Nanobody mutations at the surface of a DUF4440 protein

The target is a DUF4440 domain-containing protein from Pseudomonadota.

Target sequence: MQVEPIREEILRLERERCRALVARDLQALAGLMDDRLVHVHATGKVDDKAQYLEMVAQHIDFLRVERADMNVRVHGDTAIASGHLEQAIVLRESGEKRLMKAYATQVWIRSEGAWRQCAFQATNT

Starting nanobody, numbered sequentially along the chain: QLQLVESGGGLVQAGGSMRLSCAASRNIDRYVMGWHRQAPGKQRELVAKIDFGGIYYADSVKGRFTISRDNTKNTVYLQMNSLKVEDTAVYYCAAQFIYVPVEYWGQGTQVTVSS

Modelled complex:
């Protein structure tokens, strides 16, 4: 079982997700997400893929998105990644800036040769 | 940024009714809105909220209190019926943005229920 190449790919995909958030690159974000995505915000709000992409498009500007101390566990076509998350954001409706620090767990699944995120959940620290 | 101003508090006899209002300084569509209260010597407690999963009430007020909102007026209400002396508290309006835990609080309005 070759886990290290998969771990490296998941970390690469997570870096791409962070880049795409800051760039508001909705096409790149959509390509990283499974169509049955469940995204749980730190508030407990649960978004599907379309709702999450609308939030990125319309409601939050991501100025900086960073990860630290990522742990990746691979179980066949499923990878579970967890680690620190720091986001500098602007709430578009108010113009207010916030720094969010959290620990996040996310699940990636491989289908037809591609890894896509199917779950994400963050808890504020 | 988001400012919340409560009104409608005051003195009321037990068994009476009172309606609290919370006026917001801007659109509240993307905020979870709620009412909290703090009785003397106690911690602030959630009374009612309207969030993305529905409307929630504390057990102590269920069936007696009703939370509602009027988005055209950026206003949230708390209708309080069958008031009890133990409902005496400062009542606070609170808002939380739906995507990130950013909270805003009003100054509070005193509700005093006399026997």
């Amino acid at each position: 079982m070759q886990v290290e190449p998969i771990r490296e790919e998941i970390l690469r995909l997570e870096r791409e997700r962070c880049r795409a958030l800051v760039a508001r690159d909705l096409q790149a974000l959509a390509g990283l997400m499974d169509d049955r995505l469940v995204h749980v915000h730190a508030t407990g709000k649960v978004d599907d893929k379309a709702q999450y992409l609308e939030m990125v498009a319309q409601h939050i500007d991501f100025l900086r998105v960073e990860r630290a101390d990522m742990n990746v566990r691979v179980h066949g076509d499923t990878a579970i990644a967890s680690g620190h998350l720091e986001q500098a954001i602007v709430l578009r409706e108010s113009g207010e800036k916030r720094l969010m620090k959290a620990y996040a767990t996310q699940v990636w699944i491989r289908s037809e040769g591609a890894w896509r995120q199917c779950a994400f959940q963050a808890t504020n620290t | 940024q988001l400012q919340l101003v409560e009104s409608g508090g005051g003195l009321v006899q037990a068994g009476g009714s009172m309606r609290l209002s919370c006026a917001a300084s801007r659109n509240i569509d993307r905020y979870v809105m709620g009412w909290h209260r703090q009785a003397p010597g106690k911690q602030r407690e959630l009374v009612a909220k309207i969030d993305f999963g529905g409307i929630y009430y504390a057990d102590s007020v269920k069936g007696r209190f009703t939370i509602s909102r009027d988005n055209t007026k950026n206003t949230v209400y708390l209708q309080m019926n069958s008031l009890k002396v133990e409902d005496t508290a400062v009542y606070y309006c609170a808002a939380q943005f739906i995507y990130v835990p950013v909270e805003y609080w009003g100054q509070g309005t005193q509700v005093t229920v006399s026997s």

All structures and binding effects described here are predicted by computation rather than measured.

Design 1 makes F52Y, Y99G and V102T: predicted binding deteriorates sharply versus the starting nanobody, which serves as the template (the best design so far). In the template, Y99 of CDR3 lies against target H41, K45, M55, H59 and I60. Glycine has no side chain to fill that site, a likely cause of the loss, although the mutant cannot be placed reliably on the target.

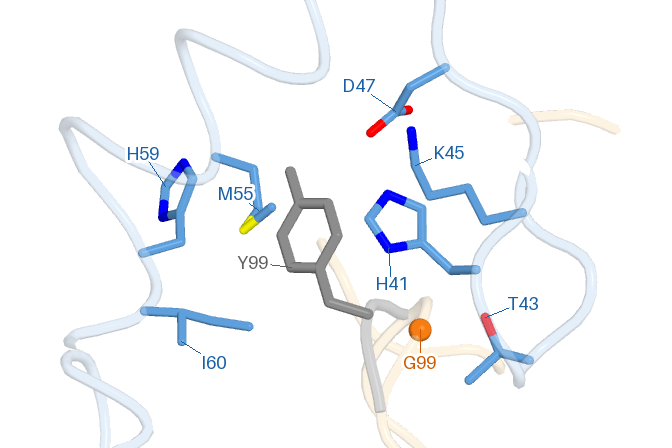
Y99G on the template's pose, near target H41, M55 and H59, with the old side chain gray, the new residue orange and target residues blue. Only one of the repeated predictions is pictured each time, with dashes for its possible hydrogen bonds; the text goes by what most predictions agree on, which may be fewer bonds.

Following R30Y, V100L and V102T in design 2, the modelled complex is much less stable. Binder Y30 keeps a hydrogen bond to target H59 but loses arginine's salt bridge with E93. L100 reaches beyond target I89 to L91 and R98, while T102 leaves L91 and only grazes R98. The lost charge pair and a polar group in place of a methyl may outweigh leucine's reach.

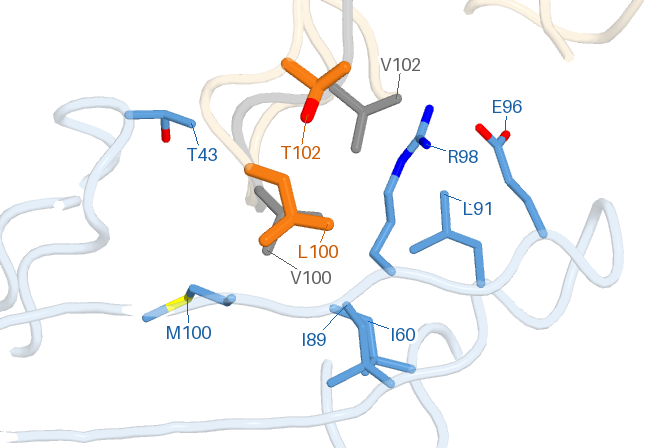
V100L and V102T near target I89, L91 and R98.

The F52W, Y99W and V100I mutations of design 3 enhance predicted affinity. W52 in CDR2 covers target T43, G44 and K45, as phenylalanine did. W99 stays against target H41, M55 and H59 and adds a hydrogen bond to D47, while I100 meets target I60 as well as I89. Tryptophan offers both a broad ring and an NH donor, which may compensate for binder R30 losing its hydrogen bond to H59 and salt bridge with E93. This design becomes the template.

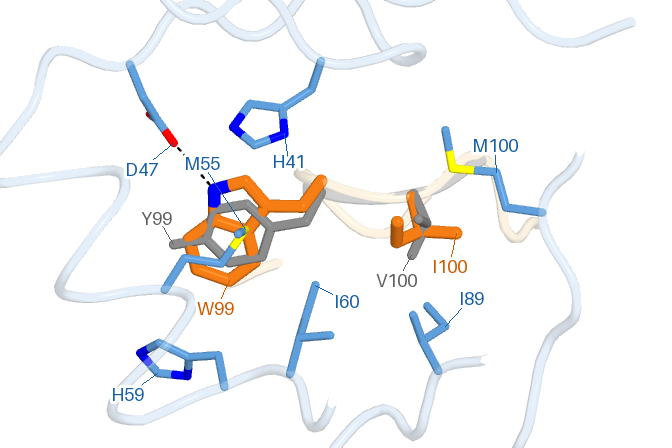
Y99W and V100I near target H41, D47, I60 and I89.

Against the target, R26Y, W52N and Y104R make design 4 a worse predicted binder. Y26 touches target E93 as well as S94, and R104 replaces tyrosine's hydrogen bond and packing at target E96 with a salt bridge. The small, polar N52 makes no lasting contact, so uncovering target T43 to K45 is a plausible cost.

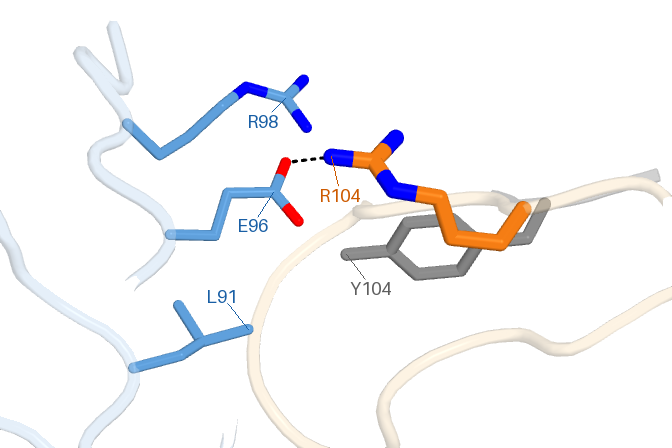
Y104R near target L91, E96 and R98.

Design 5 makes R30S, I98L and Y104R: predicted binding deteriorates greatly versus the template. The mutations remove an arginine now paired with target E54, reshape a side chain resting on target K45, and replace the tyrosine bonded to target E96. No dependable structure emerges to show which matters most.

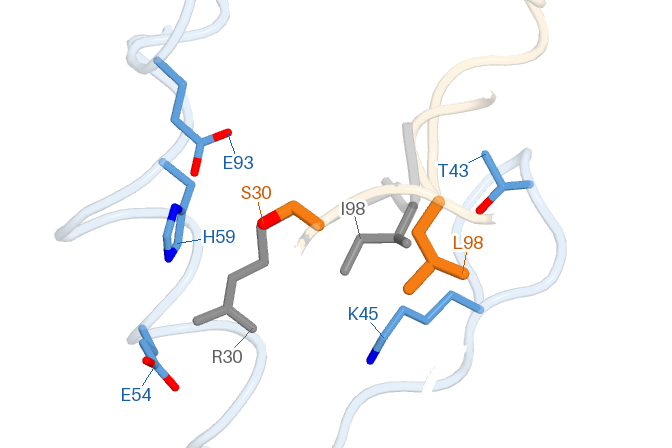
I98L and R30S on the template's pose, near target T43, K45, E54 and H59.

Following R26H, I100L and V102L in design 6, the modelled complex is about equally stable. H26 still meets target S94, L100 exchanges target I60 for M100, and L102 adds target L91 and M100 to its contact with R98. This patch appears to tolerate different aliphatic shapes, but the extra contacts bring no net gain, and the template stays.

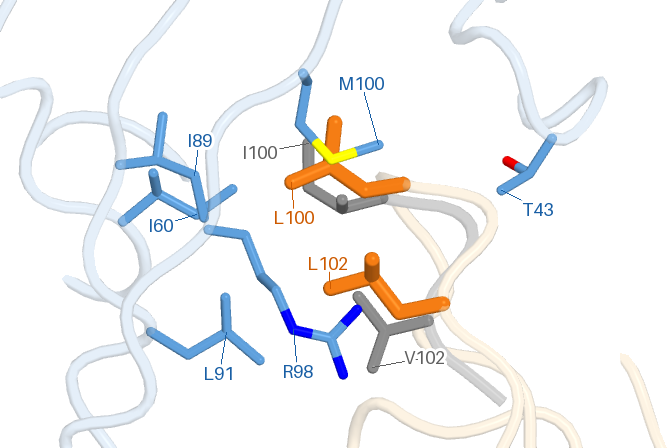
I100L and V102L near target I89, L91, R98 and M100.

The Q96L and V102I mutations of design 7 enhance predicted affinity. Binder residue 96 only brushes target T43 before and after. I102 reaches target L91 as well as R98, and neighbouring P101 gains contact with target N124, although I100 leaves target I89. Added hydrophobic packing at 102 is a reasonable explanation, but neither mutation is tested alone. Both pass into the template.

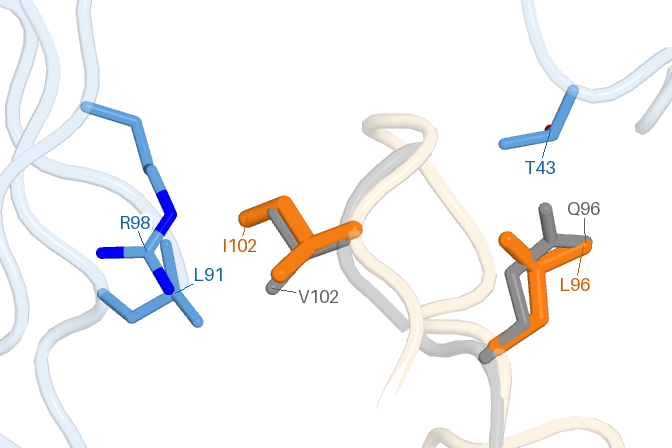
V102I and Q96L near target T43, L91 and R98.

F97G, I98V and I102L make design 8 a far worse predicted binder. In the template, the F97 ring spans the hydrophobic target residues I60 and L91. Glycine removes that bridge and may loosen CDR3, probably a greater disturbance than the two conservative changes, though the mutant's position on the target is uncertain.

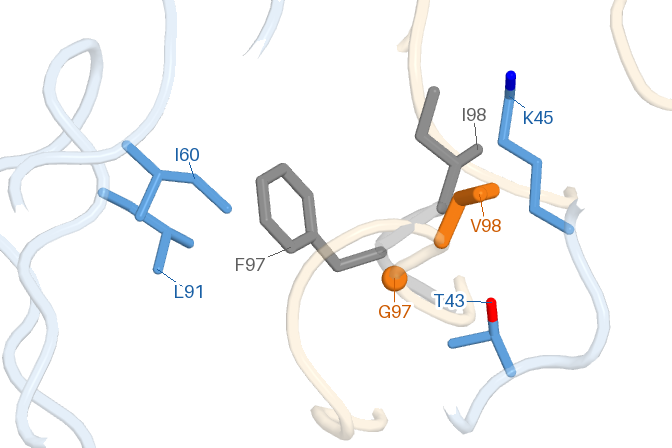
I98V and F97G on the template's pose, near target T43, K45, I60 and L91.

Design 9 makes W99Q and P101S: predicted binding falls steeply versus the template. Glutamine lacks the ring that sits against target H41, M55, H59 and I60, and serine replaces a rigid proline lying on target A42, T43 and N124. The new contacts cannot be assigned reliably, but both packing and loop shape may suffer.

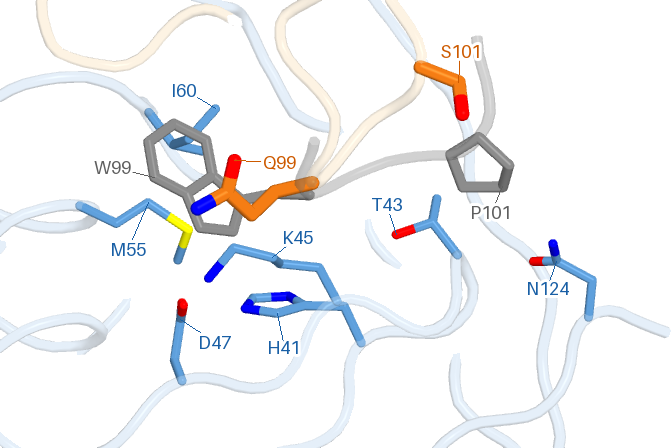
W99Q and P101S near target H41, T43, D47 and N124.

Following R30H, V32A and I98V in design 10, the modelled complex is more stable. H30 rests on target H59 as arginine did, and binder residue 32 makes no persistent contact in either form. V98 keeps both the backbone hydrogen bond to target T43 and the packing against K45. These contacts do not explain the gain. All three mutations enter the template.

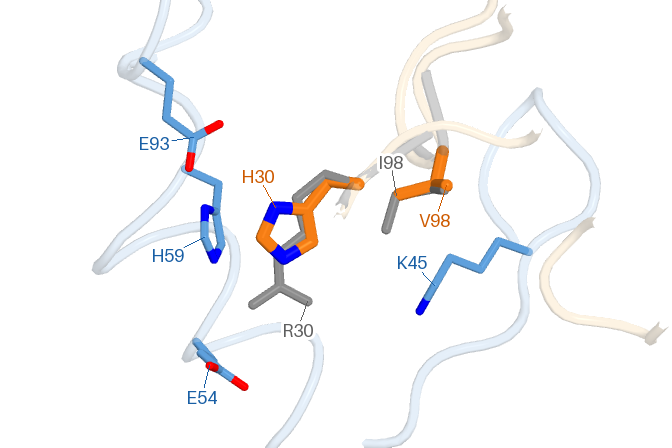
I98V and R30H near target K45, E54 and H59.

The W52Y and V98I mutations of design 11 reduce predicted affinity. Y52 forms hydrogen bonds to the backbone of target T43 and K45 but gives up tryptophan's packing on T43, while I98 makes the same contacts as valine. New hydrogen bonds must displace bonds to water and may not repay the lost ring surface. Reversing the earlier change at 98 may also contribute.

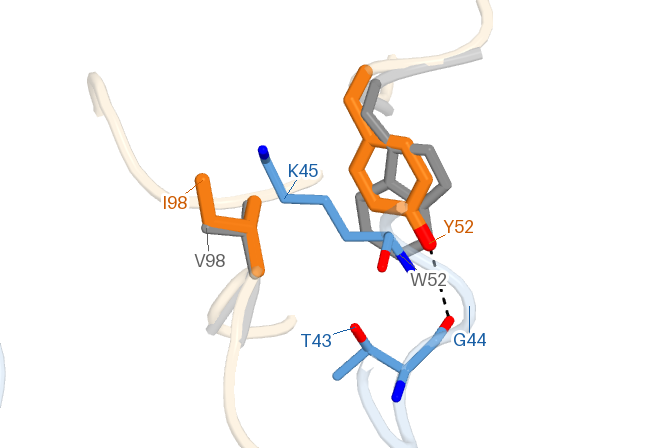
W52Y and V98I near target T43, G44 and K45.

Against the target, R26Y, W52Q and I102M make design 12 a much worse predicted binder. Y26 loses arginine's hydrogen bond to the backbone of target E93, and Q52 trades packing across target T43 to K45 for a hydrogen bond to K45. M102 keeps target L91 and R98 and adds E96, so the other two mutations look more suspect.

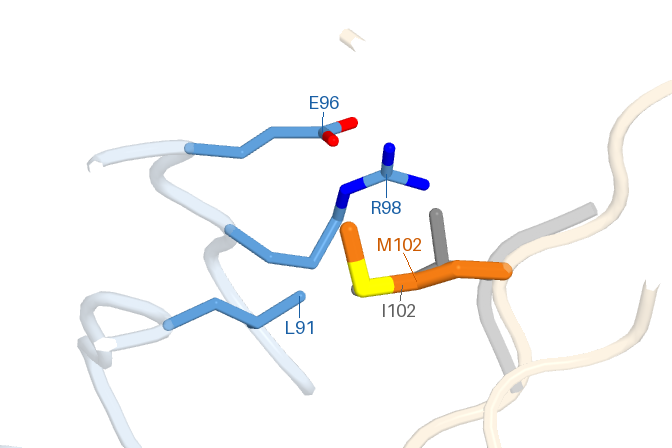
I102M near target L91, E96 and R98.

Design 13 makes H30K, Y56N and W99Y: predicted binding deteriorates versus the template. K30 still lies on target H59, and binder residue 56 has no steady partner on the target either way. Y99 touches the same cluster as tryptophan but lacks the hydrogen bond to target D47, and I100 slips off target I60. Those losses could account for the decline.

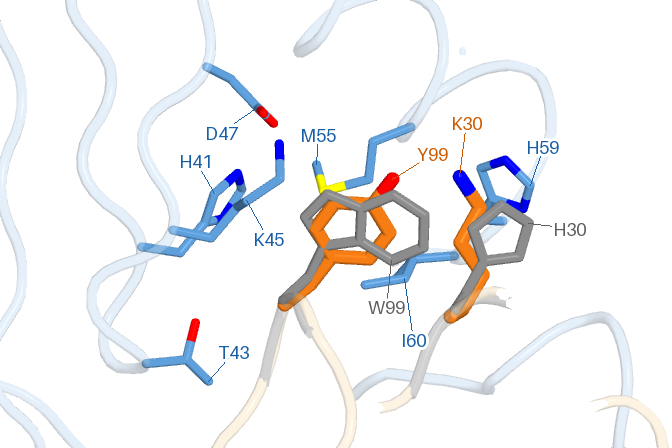
W99Y and H30K near target D47, H59 and I60.

Following R26H and Y31V in design 14, the modelled complex is less stable. The shorter H26 only skims target E93 and S94, where arginine bonded to the backbone of one and rested on the other. V31 loses a faint contact with target L91. Since R26H also appears in the neutral design 6, its cost may depend on context, or Y31V may be responsible.

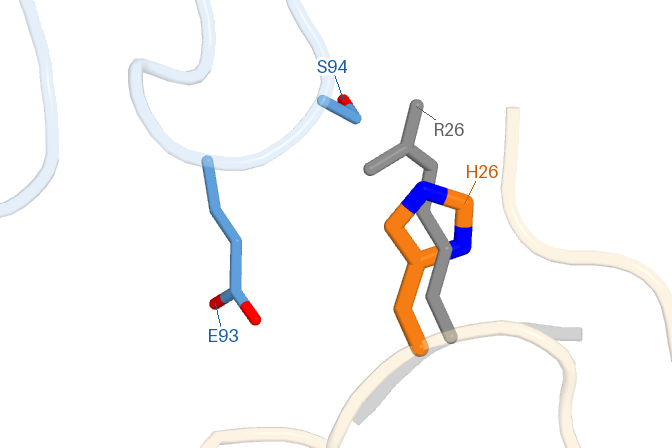
R26H near target E93 and S94.

The W52Q, L96D and W99R mutations of design 15 greatly reduce predicted affinity. Both interface tryptophans disappear, and no trustworthy bound arrangement is found. Beyond the lost packing, arginine probably suits nonpolar target M55 and I60 poorly, even with the acidic D47 nearby.

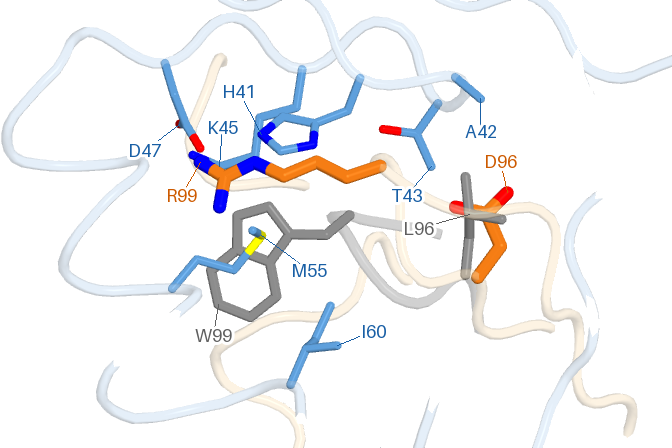
W99R and L96D on the template's pose, near target T43, D47, M55 and I60.

W52F, W99Y and I102T make design 16 a far worse predicted binder. The smaller rings keep their packing partners, but Y99 again lacks the bond to target D47. T102 gains a hydrogen bond to target R98 while losing L91, a contact it also loses in design 2. This suggests that L91 is better served by a nonpolar neighbour.

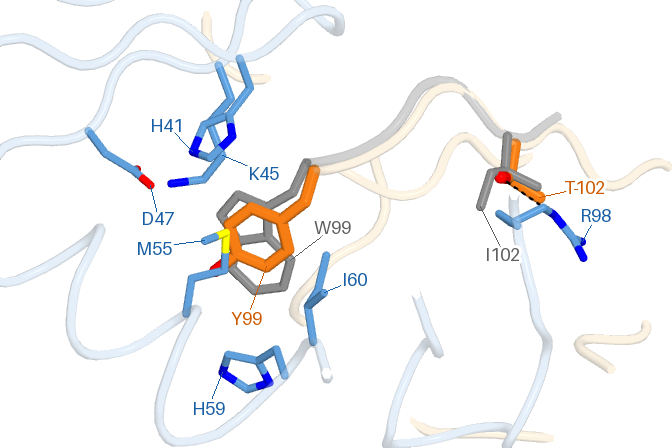
W99Y and I102T near target D47, M55 and R98.

Design 17 makes W52Y, W99F and P101N: predicted binding deteriorates sharply versus the template. Y52 exchanges packing on target T43 for a bond to its backbone. F99 keeps the aromatic contacts but has no donor for target D47, and N101 leaves target A42 and scarcely reaches T43 and N124. Losses at all three positions may add up.

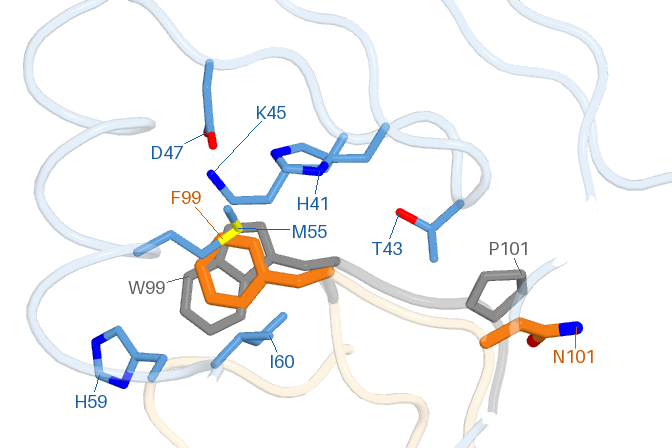
W99F and P101N near target H41, T43 and D47.

The best overall is design 10, which is predicted to bind far better than the starting nanobody, with a confidently modelled interface. It carries R30H, V32A, F52W, Q96L, I98V, Y99W, V100I and V102I.

Final sequence: QLQLVESGGGLVQAGGSMRLSCAASRNIDHYAMGWHRQAPGKQRELVAKIDWGGIYYADSVKGRFTISRDNTKNTVYLQMNSLKVEDTAVYYCAALFVWIPIEYWGQGTQVTVSS

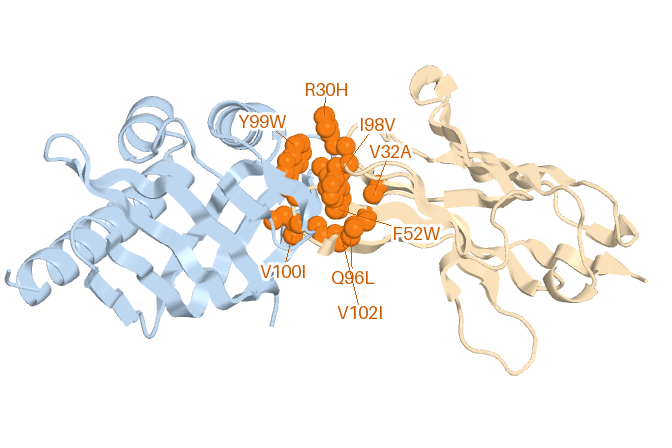
The final complex, with the target pale blue, the binder pale orange and side chains that differ from the start as orange spheres.

The predictions favor a largely hydrophobic CDR3 supported by a broad ring in CDR2, although every design changes several residues, so individual preferences remain inferences. Binder position 99 favors tryptophan, which covers target H41, M55, H59 and I60 while bonding to D47. Position 52 favors another, across target T43 to K45. Around them, binder F97 bridges target I60 and L91, V98 bonds through its backbone to target T43, and P101 fits against target A42, T43 and N124. Aliphatic side chains such as isoleucine suit position 100, at target I60, and position 102, at target L91 and R98. At the edges, binder R26, H30 and Y104 meet target E93, H59 and E96, respectively.

The predictions disfavor glycine at 97 or 99, nonaromatic polar or charged replacements for either tryptophan, small polar residues at 101, and threonine at 102. They also argue against giving up packing to gain a hydrogen bond.